# Substitutions in a nanobody modelled against a Knr4/Smi1-like protein

The target is a bacterial Knr4/Smi1-like domain-containing protein, and the binder is a nanobody of 113 residues.

Target sequence: MDNKPPKKVVTNDASIDNAETKLGVKYPQILRDKLKEHNGFTWGFFERFYPVFDEEDKFHTFDDVVRENENPNGWKRALPEGFVAIADDGGGYALVLSTNKDGKVYHYNNDTGDVTLFAENDEELKKKLDEQDMEMEKIKSED

Starting nanobody: QVQLQESGGGLVQAGGSLRLSCAASGNISSSEPMGWYRQAPGKEREFVAAIGRKDVTNYADSVKGRFTISRDNAKNTVYLQMNSLKPEDTAVYYCASDESDYWGQGTQVTVSS

In silico complex, binder last:
Amino acid sequence: MDNKPPKKVVTNDASIDNAETKLGVKYPQILRDKLKEHNGFTWGFFERFYPVFDEEDKFHTFDDVVRENENPNGWKRALPEGFVAIADDGGGYALVLSTNKDGKVYHYNNDTGDVTLFAENDEELKKKLDEQDMEMEKIKSED
Amino acid sequence: QVQLQESGGGLVQAGGSLRLSCAASGNISSSEPMGWYRQAPGKEREFVAAIGRKDVTNYADSVKGRFTISRDNAKNTVYLQMNSLKPEDTAVYYCASDESDYWGQGTQVTVSS
């Protein structure tokens, strides 16, 4: 008999649209698709791509992308104007989107304040994050 | 998988206080949410409180202002301070984390009128 805590693993376009409207950004399609497969996920070195909010799953979505940026000590306080964080690595780096909706993903270093291009498009984003996943697996297997 | 052990329940008069603890068997990242659900007899298990990254918290409306969730990352322990308890808070309280695949036995809280 399955005695598991509830999990929220999917979302929908309406919830993603709402987050985009509140933040003034547009998710690349690949990230939108991944959120619909699993609302909040790990990819590459980034421990946490933030979920979008769902009132019916407060346990998993109270710490959503809007709240992570807009809390008093959230990313909005640290990021240059015009950028919104969508993921972090737990160690001071974030992936961010531009409010000019250019389809690109940027990398933010919280220690230096630098924003640099990470991926120009979905194909490059997937390649880089998948390569990071492979590097993580290599590190684990060297034990 | 991380295992969770609840403790601190008991019998208390209405208006009283209890502090629940949830000890985890291993390190849980401070980026992982932890929280509490409860289940009263004949009712569905319901969300009570959660704490996540940077100690951001969320509460069910029925407990806001009376319950406080906190975390001690050095001890891998989450706490639920329950004040101004009411008979309707009577339930088995369960700790939750996505790092744990199963509910534990929980801890019984009984609030007498």

All structures and effects described here are predictions, with no binding measurements behind them. Residues are numbered sequentially along each chain, not by an antibody scheme.

In the starting design, binder P33, Y37, A50 and A96 gather around target F59, while P33, A50, V56 and N58 rest against target F62. In CDR2, R53 forms a salt bridge with target D88, and T57 makes a backbone hydrogen bond to target R67. CDR3 residue D98 hydrogen-bonds to target H60, and framework W103 lies along the target's N-terminal stretch, N3 to P6.

Each mutant is built on and compared with the template, meaning the best design so far.

## 1. E99L

With E99L, predicted affinity is higher. Neither glutamate nor leucine at this CDR3 position keeps a steady hold on the target, so contacts do not explain the gain. This mutant becomes the template.

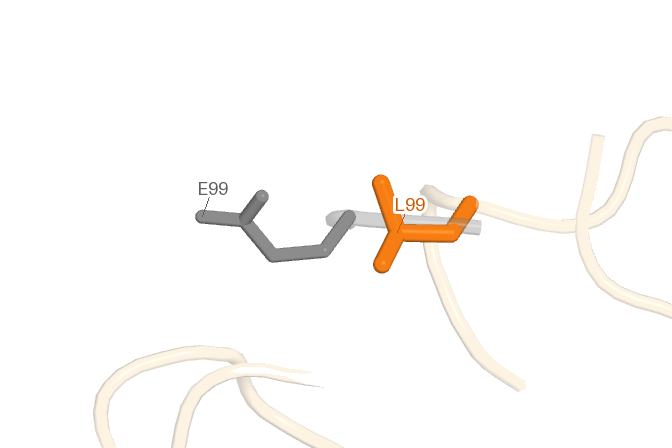
E99L, with the old side chain gray and the new one orange; target residues, blue in the close-ups, are too distant to appear here. The close-ups each come from a single predicted structure, whose polar contacts are dashed; a bond that most other predictions lack is treated as absent in the text.

## 2. R53Y, N58P, S100W

Together, R53Y, N58P and S100W greatly reduce predicted binding. The model no longer places the nanobody reliably. In the template, R53 pairs with target E68 and D88 despite lying against positively charged R48, binder N58 touches target F62, and S100 has no stable partner. Lost charge pairing or a proline-strained backbone could each contribute.

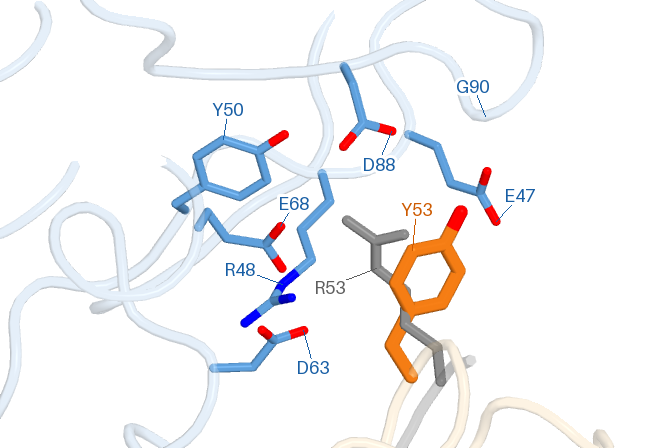
R53Y, overlaid on the template's pose, near target R48, E68 and D88.

## 3. A50W, R53Q, T57Y

The CDR2 combination A50W, R53Q and T57Y is predicted to destabilize the complex severely. No dependable binding mode emerges. Tryptophan may not fit where binder A50 meets target F59 and F62, and glutamine cannot form arginine's salt bridges, but their effects are inseparable from that of T57Y.

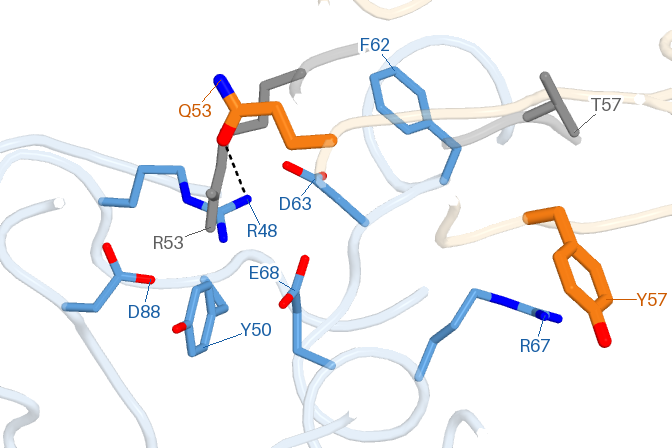
R53Q and T57Y with target R48, F62, R67, E68 and D88.

## 4. Y102T

Y102T makes predicted affinity far lower. The pose becomes uncertain even though this CDR3 tyrosine has no persistent target contact. The interface offers no explanation; perhaps the ring supports the nanobody's own loop.

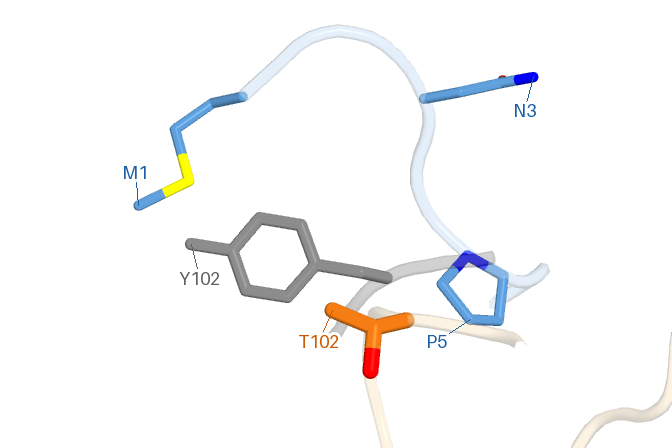
Y102T, superimposed on the template's pose, near target M1, N3 and P5.

## 5. I51E

Predicted binding is reduced by I51E. Both side chains only graze target F62. This position at the start of CDR2 usually faces the nanobody's core, where a charge would plausibly be costly.

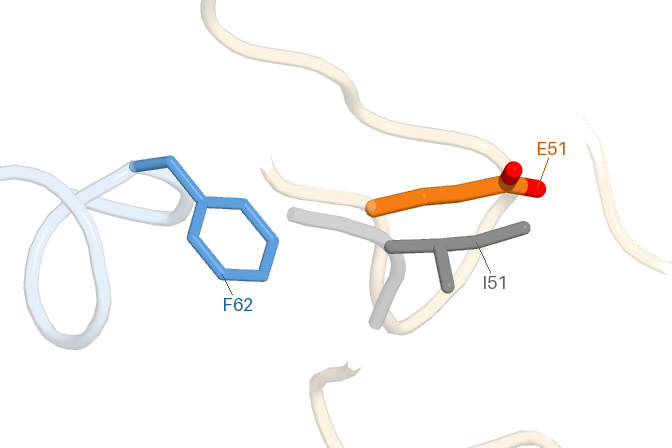
I51E beside target F62.

## 6. P33M, R53I, S100Y

Combining P33M, R53I and S100Y lowers predicted affinity sharply. The mutant has no trustworthy placement. It replaces the CDR1 proline lying on target F59 and F62, removes the charge that pairs with target E68 and D88, and enlarges a CDR3 residue. None can be blamed individually.

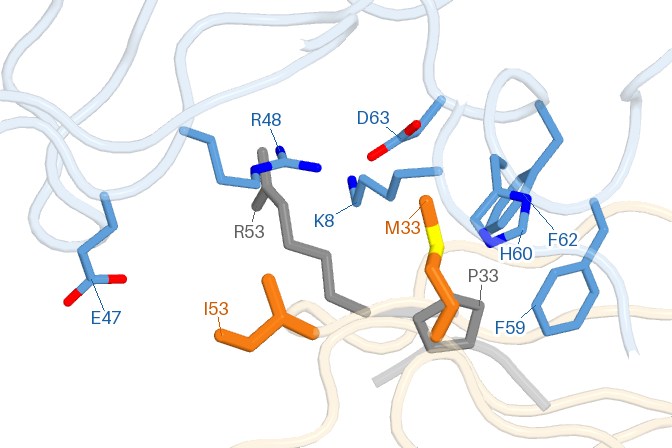
R53I and P33M with target E47, R48, F59, H60, F62 and D63.

## 7. P33I, G52L, T57D

P33I, G52L and T57D are predicted to destabilize the complex greatly. The model cannot settle on an arrangement. Binder P33 rests on target F62 and G52 skims it, so branched side chains may crowd that ring, although T57D could also matter.

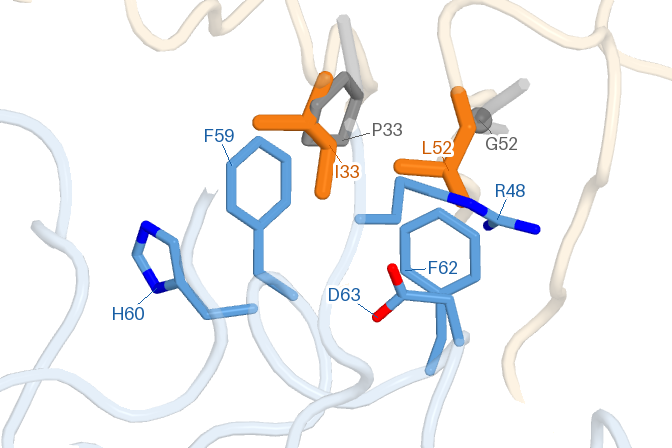
P33I and G52L near target F59, H60, F62 and D63.

## 8. G35A, V56I, S100A

For G35A, V56I and S100A together, predicted affinity is lower. In CDR1, A35 now leans on target F59, but binder A96 loses that contact. I56 touches target F62 as valine does, A100 gains a backbone hydrogen bond to target K7, and Y102 reaches target K4. New contacts do not guarantee improvement, and the added methyl at 35 may simply displace a neighbour.

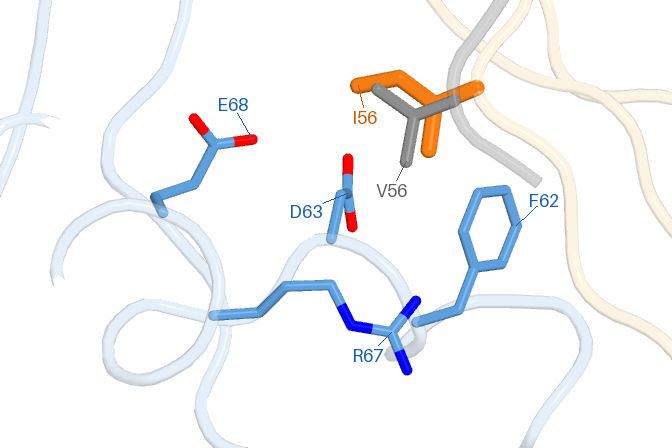
V56I with target F62, D63, R67 and E68.

## 9. V56R

V56R leaves predicted binding essentially unchanged. The CDR2 residue exchanges valine's packing on target F62 for salt bridges with target D63 and E68. Gain and loss may roughly cancel, and the template is kept.

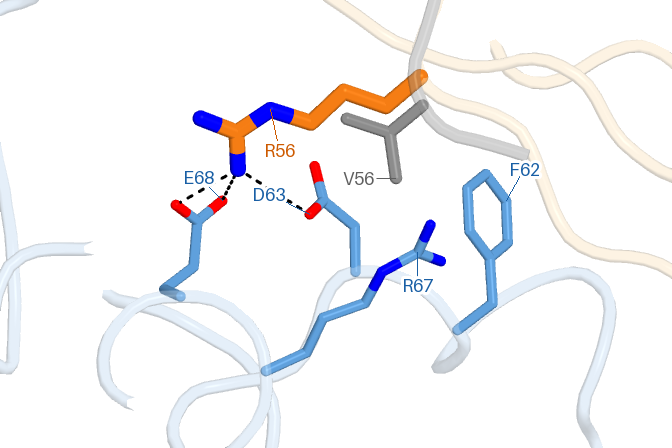
V56R among target F62, D63, R67 and E68.

## 10. R53Y

On its own, R53Y reduces predicted binding. Tyrosine still lies against target R48 and hydrogen-bonds to target D88 and the G90 backbone, but the salt bridges disappear, as does binder F47's contact with target K58. Neutral hydrogen bonds seem a poor replacement for charge pairing here. The loss is milder than in mutant 2, implicating that mutant's other substitutions too.

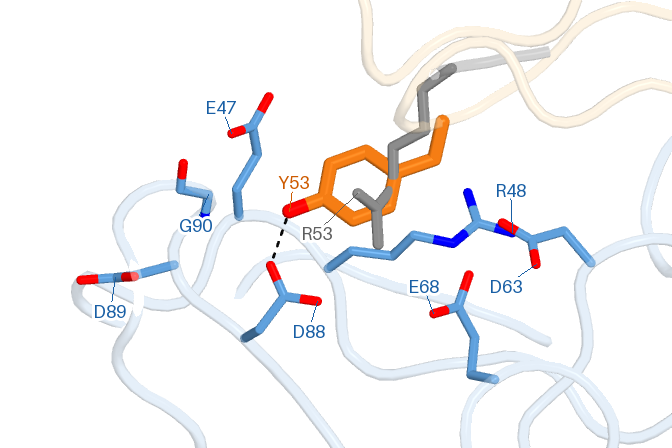
R53Y with target R48, E68, D88 and G90.

## 11. P33W

Predicted affinity is much lower with P33W. Proline's fit against target F59 and F62 gives way to an unreliable pose. A broad, rigid indole probably cannot be accommodated beside these rings.

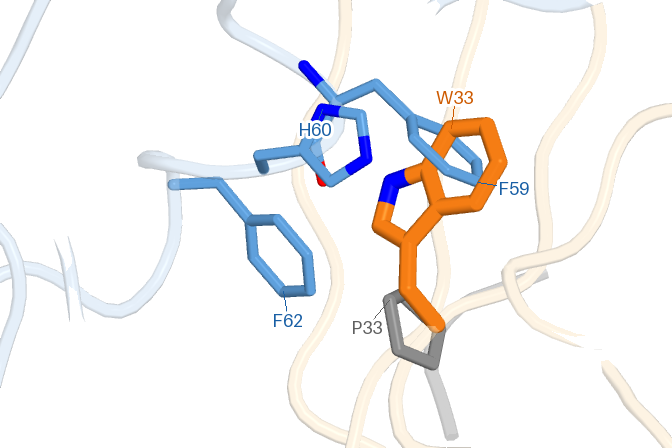
P33W, laid onto the template's pose, near target F59, H60 and F62.

## 12. P33R, G52A, N58G

With P33R, G52A and N58G, predicted binding is greatly improved. Binder R33 packs against target F59 and H60, hydrogen-bonds to the F59 backbone and forms a salt bridge with target D63. Arginine's flexible stem and charged tip appear to suit this mixed aromatic and acidic surface.

Binder A52 now rests on target F62, while G58 and V56 only brush it. Binder R53 and K54 also reach target E47. No single substitution can take the credit, and all three enter the template.

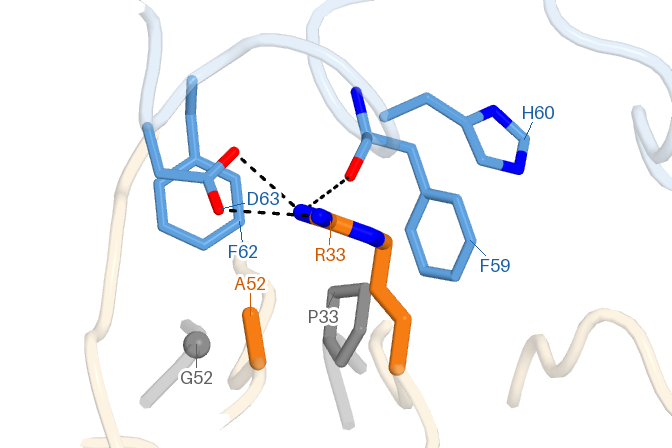
P33R and G52A with target F59, H60, F62 and D63.

## 13. V56R

On the new template, V56R is predicted to stabilize the complex. Valine has only glancing contacts here, whereas arginine packs on target F62 and E68 and forms a salt bridge with E68. Binder R53 pairs with target E47 and D88, although K54 loses its bridge to E47 and R33 sits near the like charge of target R48.

Unlike in mutant 9, there is little valine packing to surrender, which may explain the different outcome. R56 is carried forward.

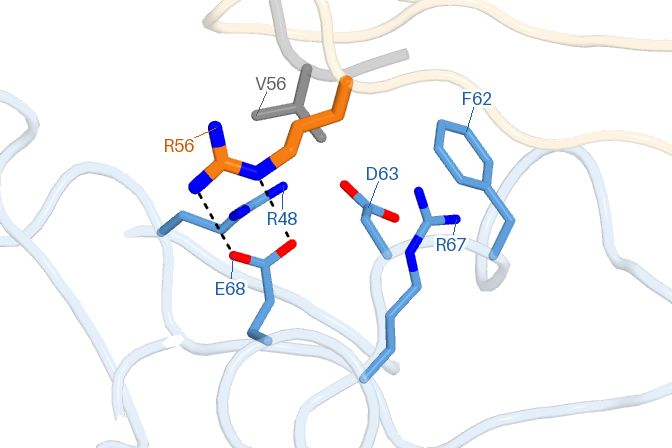
V56R with target R48, F62, D63, R67 and E68.

## 14. A52G, K54R, D98E

The set A52G, K54R and D98E gives lower predicted affinity. Binder R54 gains salt bridges with target E47 and D88, but G52 scarcely reaches target F62. The longer E98 loses aspartate's hydrogen bonds to target K7 and H60, and binder W103 loses its bond to the target N3 backbone. Those losses apparently outweigh the new charge pairs.

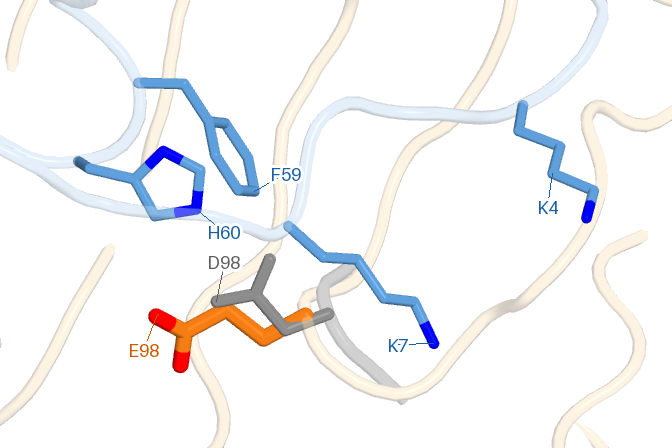
D98E near target K4, K7, F59 and H60.

## 15. G35N, A52L, S100D

G35N, A52L and S100D cut predicted affinity steeply. The nanobody's position becomes uncertain. Larger side chains at 35 and 52 may crowd target F59 and F62, while S100D alters a residue at the fringe of target K4 and K7. Leucine at 52 also accompanies the loss in mutant 7, though neither case isolates it.

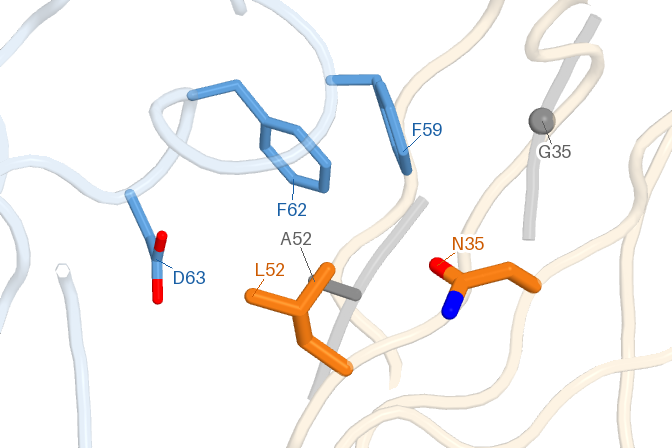
A52L and G35N with target F59, F62 and D63.

## 16. R33A, R53G, Y102F

Predicted binding is strongly reduced by R33A, R53G and Y102F. Binder A33 keeps only packing on target F59, and neither G53 nor F102 holds a target contact. Binder R56 switches from target E68 to D63, while D98 and W103 lose hydrogen bonds to target K7 and N3. Removing both arginines is the likeliest cause, but their shares are unknown.

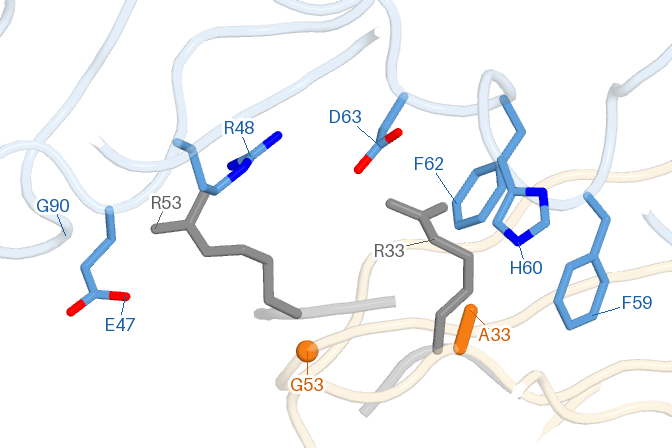
R33A and R53G with target E47, R48, F59, H60 and D63.

## 17. T57Y

T57Y is predicted to destabilize the complex. The backbone hydrogen bond to target R67 survives, and the ring adds no contact. Binder W103 gains a bond to the target K4 backbone, but R53 loses its bridge to target D88 and D98 its packing on target H60, suggesting a shift across the interface.

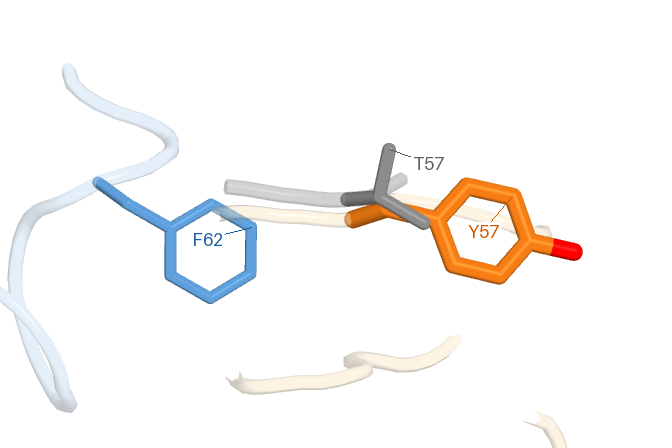
T57Y beside target F62.

## What the predictions favor

The best design is mutant 13, carrying P33R, G52A, V56R, N58G and E99L. Its modelled interface is confident, and its predicted affinity is far higher than the starting design's.

Final nanobody: QVQLQESGGGLVQAGGSLRLSCAASGNISSSERMGWYRQAPGKEREFVAAIARKDRTGYADSVKGRFTISRDNAKNTVYLQMNSLKPEDTAVYYCASDLSDYWGQGTQVTVSS

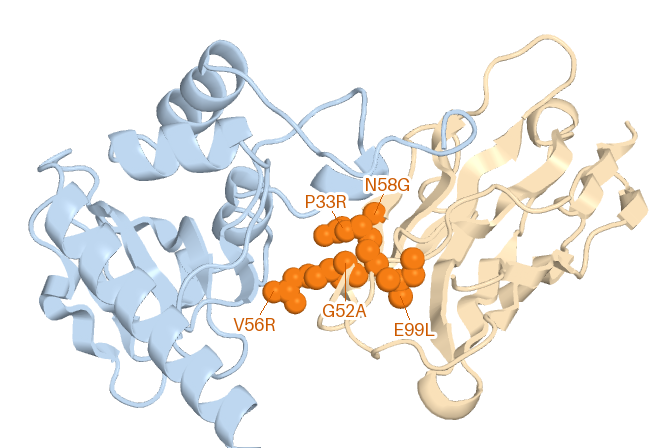
The final complex, with the target pale blue, the binder pale orange and the substituted side chains as orange spheres.

The predictions favor a close fit around target F59 and F62, with alanines at binder positions 50, 52 and 96, glycine at 35, and framework Y37 and F47 against F59. Around this center they favor arginines that reach acidic target residues: R33 to D63, R53 to E47 and D88, and R56 to E68, the last helping only once its surroundings have changed.

At the edges, the modelled interface uses binder D98 against target H60 and K7, D101 paired with target K7, W103 along the target's N-terminus, and T57's backbone bond to target R67. Leucine at 99 is preferred to glutamate, for reasons the contacts leave open.

Taken singly, tryptophan at binder position 33, glutamate at 51, tyrosine at 53 or 57 and threonine at 102 all lower predicted affinity. Extra bulk at 35 or 50, leucine at 52 and glutamate at 98 also look best avoided, though that evidence comes only from combined substitutions.